The target is a ribosome hibernation promoting factor from Candidatus Marinimicrobia, or possibly one domain of it: MFTGRHIPGPVDRINPITRTEATMRVEITARHLNVSDKMKQYVQDELNRLTKVFERIIDIHVIIEDAEAGQVKTELIVNVPGKTLTVEEKSRELTKAIDQVVGKMVRQLKKYKDKFKE

The starting binder is a nanobody of 121 residues: QVQLVESGGGLVQAGGSLRLSCTASGYTFSINKMAWYRQAPGKERELVAAISNLGGTYYADSVKGRFTISRDNTKNTVSLQMDSLKPEDTAVYYCNANIRRGSDVDTLEFWGQGTQVTVSS

Modelled complex:
Amino acid sequence: MFTGRHIPGPVDRINPITRTEATMRVEITARHLNVSDKMKQYVQDELNRLTKVFERIIDIHVIIEDAEAGQVKTELIVNVPGKTLTVEEKSRELTKAIDQVVGKMVRQLKKYKDKFKE
Amino acid sequence: QVQLVESGGGLVQAGGSLRLSCTASGYTFSINKMAWYRQAPGKERELVAAISNLGGTYYADSVKGRFTISRDNTKNTVSLQMDSLKPEDTAVYYCNANIRRGSDVDTLEFWGQGTQVTVSS
């Protein structure tokens, strides 16, 4: 009677921030600059999408830091069961730096995931 | 240079408990994840439990509810409390650490020498 196949409609997805039994945790650290609550929410939402790439992520830590020449340095650290993955980028725009590190991390997570399939 | 030293292995009757300990030296604060693996005779090494510097944990299905991983950052020690032990838990248990050195570079991985756990029926 179980129908574990693809069924159109909403897939039950628990927001890691609201889950009481969360196996994944996201932390945002801002150093030497102010990050608005709206921007923090944007960052949180972008980082939560990483779980679609690899469901066994233990936690995610992003460090946002003021850098020279009006740039923002963003470092993204992702702990998975067998490894810790890190990427970083700089940009004058925080949203661009976030998009870039998320893109880099997606590629690293896919490589990691492929090693476990083989 | 990082060194991992395990202790706490031994022989125990089924249903009993053991507590493994692993102390890391040479690095502090930059150890991003510590873990316990095990390898039984004739089997591949498997991840048993992991804990990150942020306190997130992972447990293999075979040990959930029986094993508890914990970490003391002030002593750079990870522990594995193993309760309700079964003969199937018999293995060499290895401590593992992932240490971040910087951005865009794979983390460094270190292993302990292993400690034997034997569960008799």

The site is mostly beta strand, with a loop at the target's Pro81 and Gly82. In the starting model, the nanobody's CDR2 lies against target residues Arg25, Glu27, Ile58, Asp59, His61 and Asn79, and CDR1 meets the stretch from Pro81 to Thr84. CDR3 reaches across the target's Ile77, Thr84 and Thr86 toward the acidic Glu75 and Glu88. Residues are numbered sequentially along each chain, without an antibody numbering scheme. All the structures and effects described here are computer predictions, and none has been checked by experiment.

The first variant, G55E in CDR2, leaves computed binding about where it was. Gly55 only grazes the target's Arg25, and although glutamate could in principle pair with that arginine, it finds no stable partner. The pose shifts: the binder's Val105 picks up target Glu88, while its Lys33 and Arg100 lose touch with Gly82 and Thr86. The starting design remains the current lead.

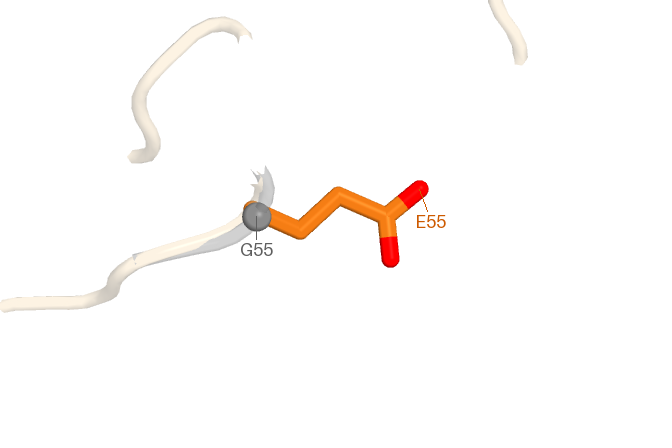
G55E with the old binder laid onto the new pose, in a scheme of gray for the old side chain, orange for the new and blue for target residues, none of which is close enough to draw here. Dashes in these pictures mark polar contacts in a single prediction; some don't hold up in repeat predictions, and the text doesn't count them.

V105F, in CDR3, is predicted to be tolerated, with no clear gain. Valine barely reaches the target's Thr86, whereas phenylalanine rests against Glu75 and Glu88 and forms a backbone hydrogen bond to Thr86. Acidic side chains are indifferent partners for an aromatic ring, which may be why the added contact earns nothing. Valine stays.

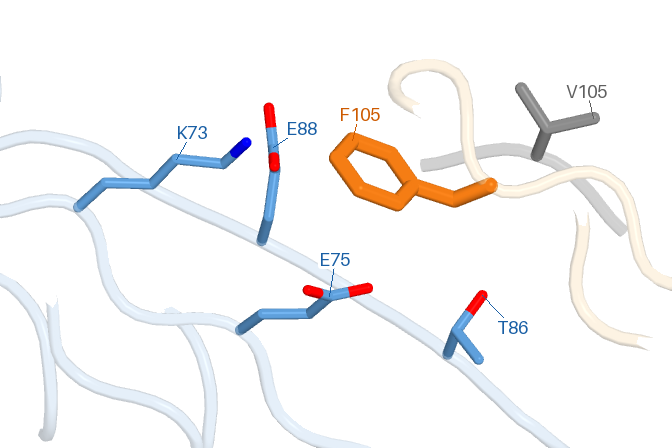
V105F near target Lys73, Glu75, Thr86 and Glu88, with the old binder laid onto the new pose.

With G102Q, also in CDR3, the score hardly moves. Glycine brushes the target's Glu75 and Thr86, but glutamine holds no lasting contact, and the binder's Arg100 slips off Thr86. The longer side chain probably faces solvent, and the change is set aside.

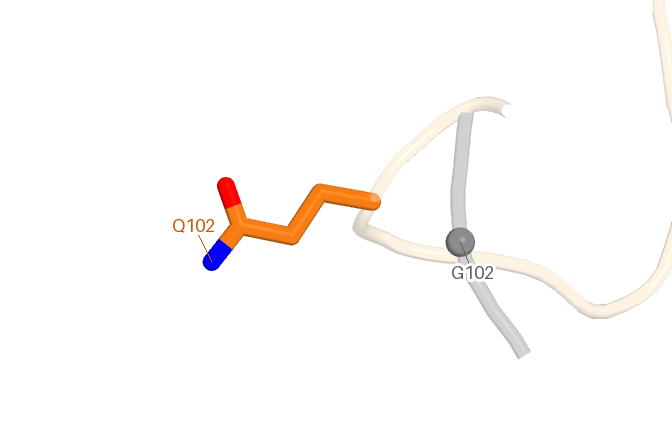
G102Q with the old binder laid onto the new pose and no target residue near enough to draw.

Computed binding goes up with S52T in CDR2. Serine donates a hydrogen bond to the target's Asp59 and sits against Asn79. Threonine keeps both interactions and also packs against Ile58 and Asp59. The likely benefit is its extra methyl group, which adds nonpolar contact without giving up the hydroxyl. This variant becomes the current lead.

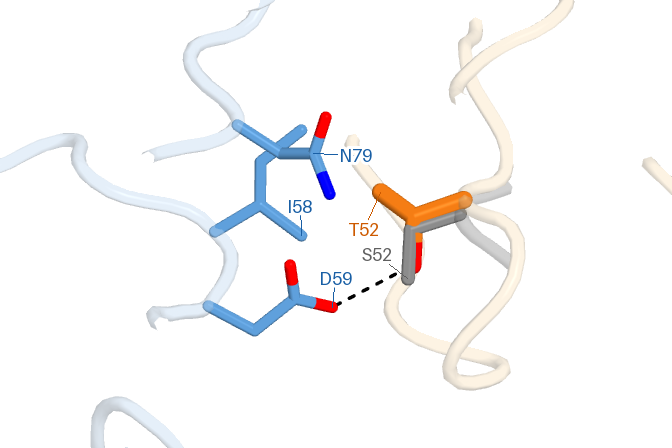
S52T beside target Ile58, Asp59 and Asn79.

Y58R, further along CDR2, is predicted to be severely damaging. The binder's Tyr58 lies against the target's Ile58 and Pro81, nonpolar surfaces well suited to a flat ring. With arginine there is no reliable pose, so its contacts cannot be read. A flexible, charged side chain is presumably a poor substitute on this patch, and tyrosine is retained.

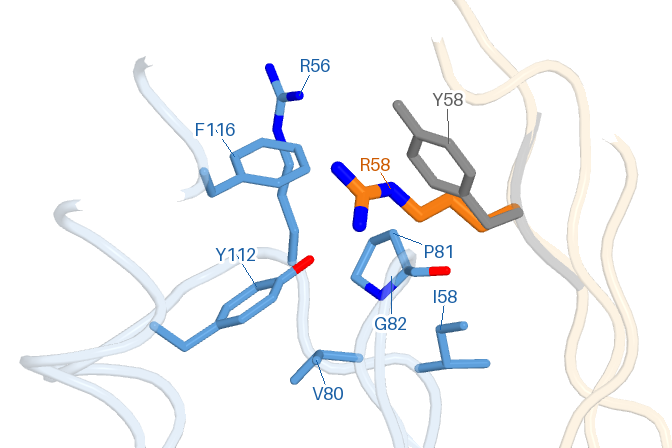
Y58R laid onto the earlier design's pose, near target residues including Arg56, Ile58, Pro81 and Phe116.

Next door, T57N is computed to be neutral. Threonine and asparagine both merely skim the target's Ile58, suggesting a position at the rim of the interface. Elsewhere the binder's Asn98 comes to rest on target Thr84, without a noticeable benefit. The current lead is unchanged.

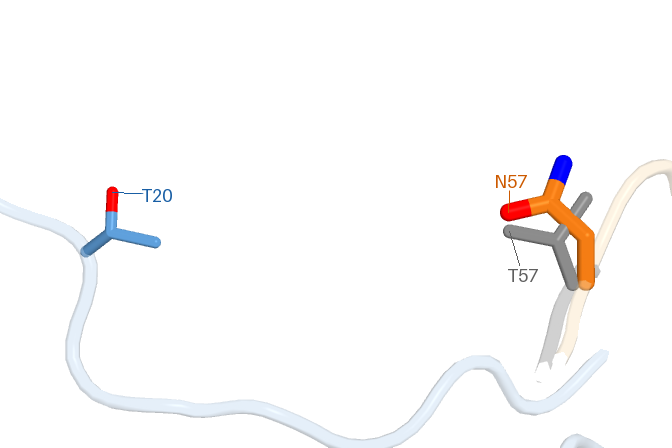
T57N with target Thr20.

Y58I is far inferior by the score. Isoleucine is hydrophobic, which might seem enough for the target's Ile58 and Pro81, yet again the model cannot place the binder with confidence. Taken with the arginine result, this suggests that the size and flat shape of tyrosine matter, beyond its nonpolar character. Tyr58 stays.

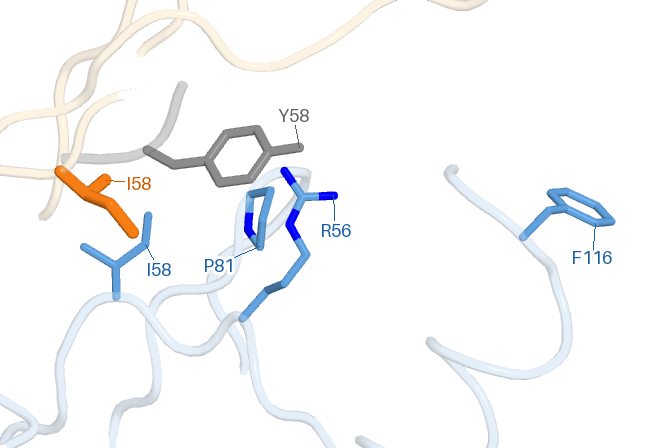
Y58I near target Arg56, Ile58, Pro81 and Phe116.

G102E makes no real difference to computed binding. The glycine's slight touch on target Glu75 disappears, and glutamate forms nothing steady in its place. Like glutamine before it, it seems to have little to engage from this part of CDR3, and it is not carried forward.

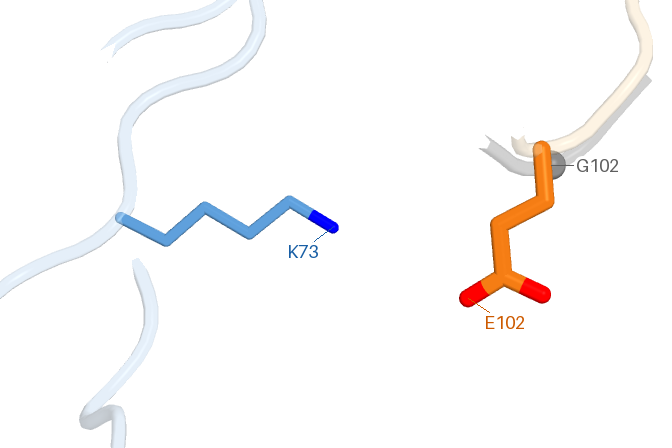
G102E with target Lys73.

K33L, in CDR1, is predicted to be strongly advantageous. Lysine hydrogen bonds to the backbone of the target's Pro81, but it also lies against Lys83, another positive charge. Leucine gives up the hydrogen bond and packs on Gly82 and Lys83, while the binder's Asn98 gains a hydrogen bond to the backbone of target Thr84. A plausible reading is that a neutral side chain avoids both charge repulsion and the cost of partly burying a lysine, letting this region settle more snugly. Leu33 joins Thr52 in the current lead.

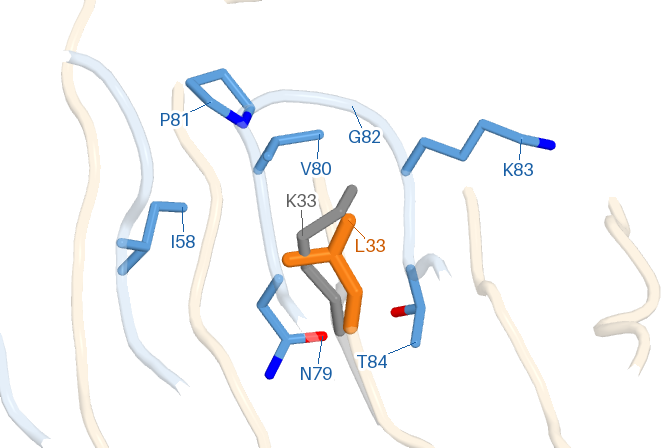
K33L beside the target stretch from Asn79 to Thr84, with Ile58 also drawn.

R100K in CDR3 comes out about level with the current lead by the score. Arginine forms a salt bridge with the target's Glu75 and lies across Ile77 and Thr86. Lysine does the same, with some added packing on Glu75. Either residue appears to supply a long stem and a positive tip, and the change is not adopted on its own.

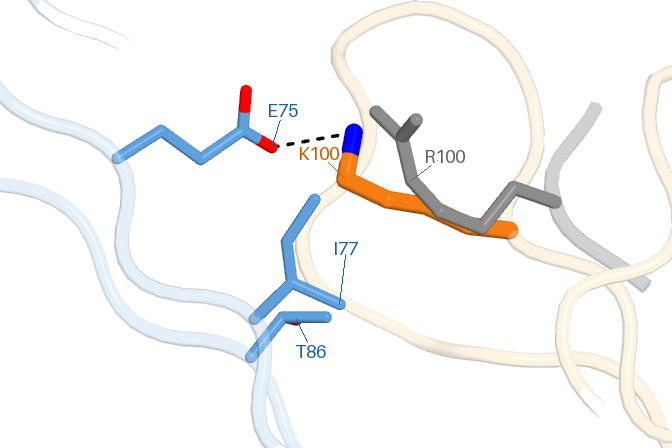
R100K near target Glu75, Ile77 and Thr86, with the old binder laid onto the new pose.

Combining R100K, V105I and T107V in CDR3 is computed to be favorable. Lys100 preserves the salt bridge to the target's Glu75. Where Val105 scarcely met Thr86, isoleucine makes a backbone hydrogen bond to it and packs along target Thr86, Val87 and Glu88. At binder position 107, threonine's hydrogen bond to the Thr84 backbone is lost, and valine lies against both Thr84 and Thr86.

Isoleucine and valine are branched at the beta carbon and favor extended backbones, so they may fit well alongside this target strand. R100K was neutral alone, which hints at the other two changes, but neither is tested separately and the gain belongs to the set. All three enter the current lead.

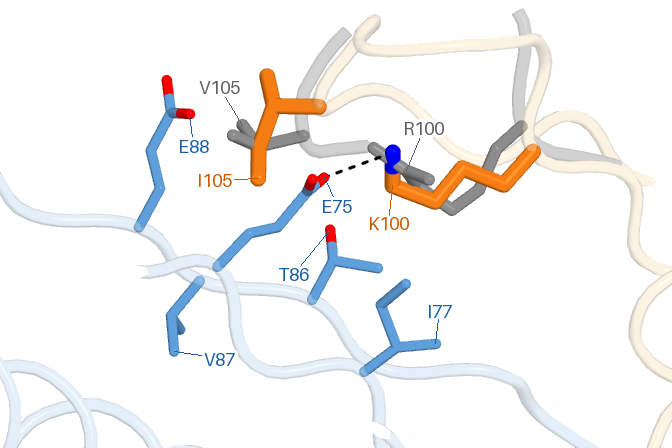
R100K and V105I with target Glu75, Ile77, Thr86, Val87 and Glu88.

Computed binding goes down with N98S, at the base of CDR3. Asparagine packs against the target's Lys83 and Thr84 and hydrogen bonds to the Thr84 backbone. Serine is polar too, but apparently too short, as it only grazes Gly82, Lys83 and Thr84. The binder's Leu33 also loses contact with Lys83, and its Leu54 with Arg25. Asn98 is kept.

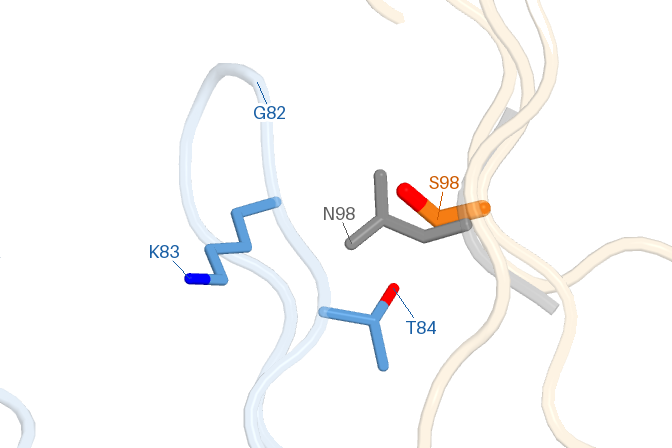
N98S beside target Gly82, Lys83 and Thr84.

V107Y is computed to be highly unfavorable. Tyrosine touches the same target residues as valine, Thr84 and Thr86, so the differences lie elsewhere. The binder's Lys100 stops packing on Glu75 and Ile77, and the hydrogen bond to target Asn79 passes from the binder's Asn53 to its Asn32. The ring may be too bulky to fit without disturbing its neighbors. Valine remains.

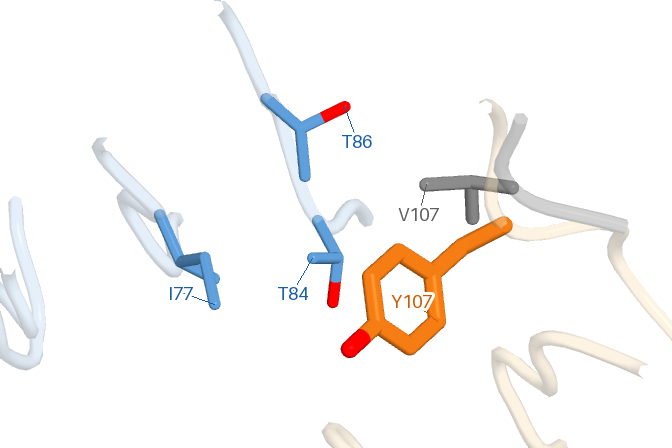
V107Y near target Ile77, Thr84 and Thr86.

T57W is predicted to be tolerated but no better than the current lead. Even tryptophan only skims the target's Ile58, as threonine does. The pose shifts, with the binder's Leu54 leaving Arg25 and its Tyr58 leaving Ile58, and the contacts do not explain why those losses cost so little. Thr57 stays.

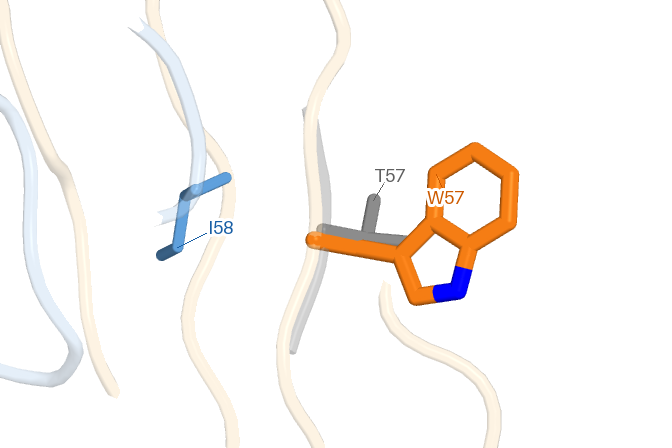
T57W with target Ile58.

With V107W, computed binding drops sharply. Tryptophan still packs on the target's Thr84 and trades packing on Thr86 for a hydrogen bond. However, the binder's Lys100 loses packing on Glu75, its Asn98 loses Lys83, and its Asn32 again replaces Asn53 at target Asn79. The resemblance to the tyrosine variant supports the idea that this position has little room, and the change is dropped.

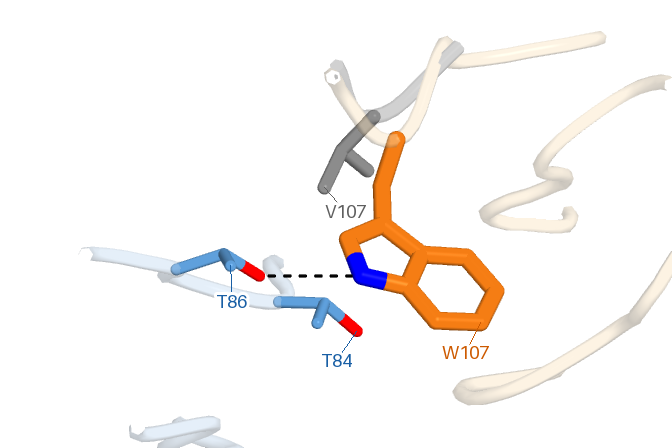
V107W beside target Thr84 and Thr86.

N53G in CDR2 is inferior by the score. Asparagine hydrogen bonds to the target's Asn79, while glycine makes no steady contact. The binder's Asn32 gains a backbone hydrogen bond to Asn79, which does not seem to compensate, and glycine may also loosen the loop. The current lead keeps Asn53.

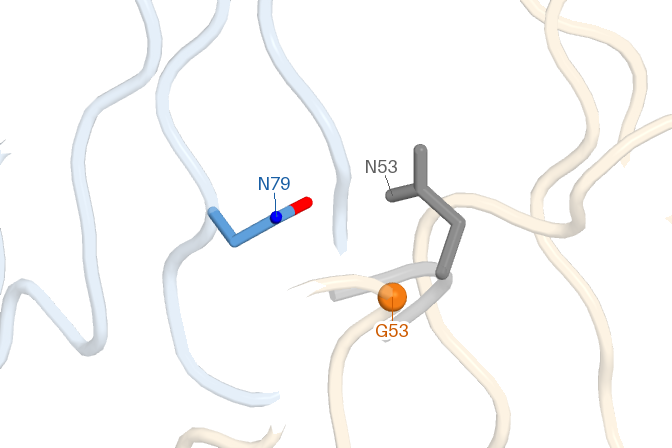
N53G with target Asn79.

Together, T52F, Y58K and N98W are predicted to be very damaging. They remove the threonine that bonds to the target's Asp59, the ring that covers Ile58 and Pro81, and the asparagine that bonds to the Thr84 backbone. No trustworthy pose results. Earlier replacements of Tyr58 make Y58K a suspect, but the effect cannot be assigned to any one change, and none is kept.

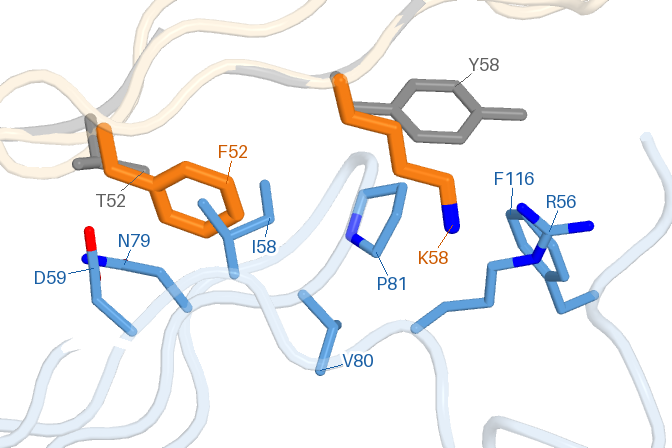
Y58K and T52F laid onto the earlier design's pose, near target residues including Ile58, Asp59, Asn79 and Pro81.

The best design overall carries K33L, S52T, R100K, V105I and T107V. It is far superior to the start by the score, and its interface is predicted with confidence.

Its sequence is: QVQLVESGGGLVQAGGSLRLSCTASGYTFSINLMAWYRQAPGKERELVAAITNLGGTYYADSVKGRFTISRDNTKNTVSLQMDSLKPEDTAVYYCNANIKRGSDIDVLEFWGQGTQVTVSS

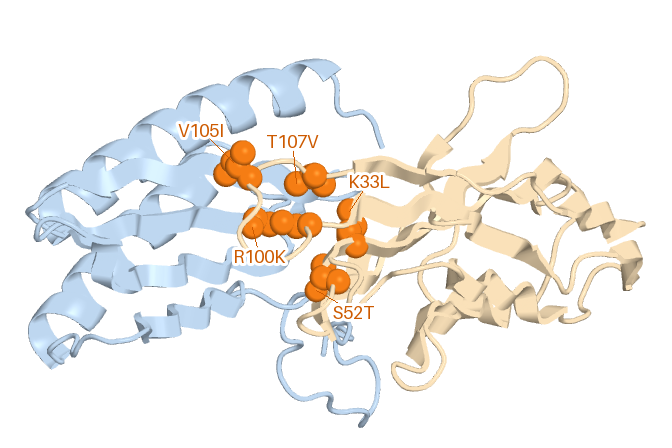
The final complex, with the target in pale blue, the binder in pale orange and the side chains that differ from the start as orange spheres.

Against this target, the predictions favor close-fitting side chains around the Pro81 loop and its flanking strands. In CDR2, they favor tyrosine at binder position 58 over the target's Ile58 and Pro81, threonine at 52 to bond with Asp59 while adding packing, and asparagine at 53 for Asn79. The binder's Leu47 on Pro81, Leu54 on Arg25, Glu27 and Asp59, and Asn32 on Thr84 also contribute contacts, though none is varied. At binder position 33, leucine is preferred to lysine beside the target's Gly82 and Lys83.

In CDR3, the modelled interface wants asparagine at 98 to reach the target's Thr84 backbone, and either lysine or arginine at 100 for Glu75. Isoleucine at 105 and valine at 107, favored as part of a combined change, line the target strand from Thr84 to Glu88. The predictions argue against replacing the binder's Tyr58, shortening Asn53 or Asn98, restoring a positive charge at 33, or putting a large aromatic at 107. The side chains tried at binder positions 55, 57 and 102 hardly engage the target and bring no computed gain.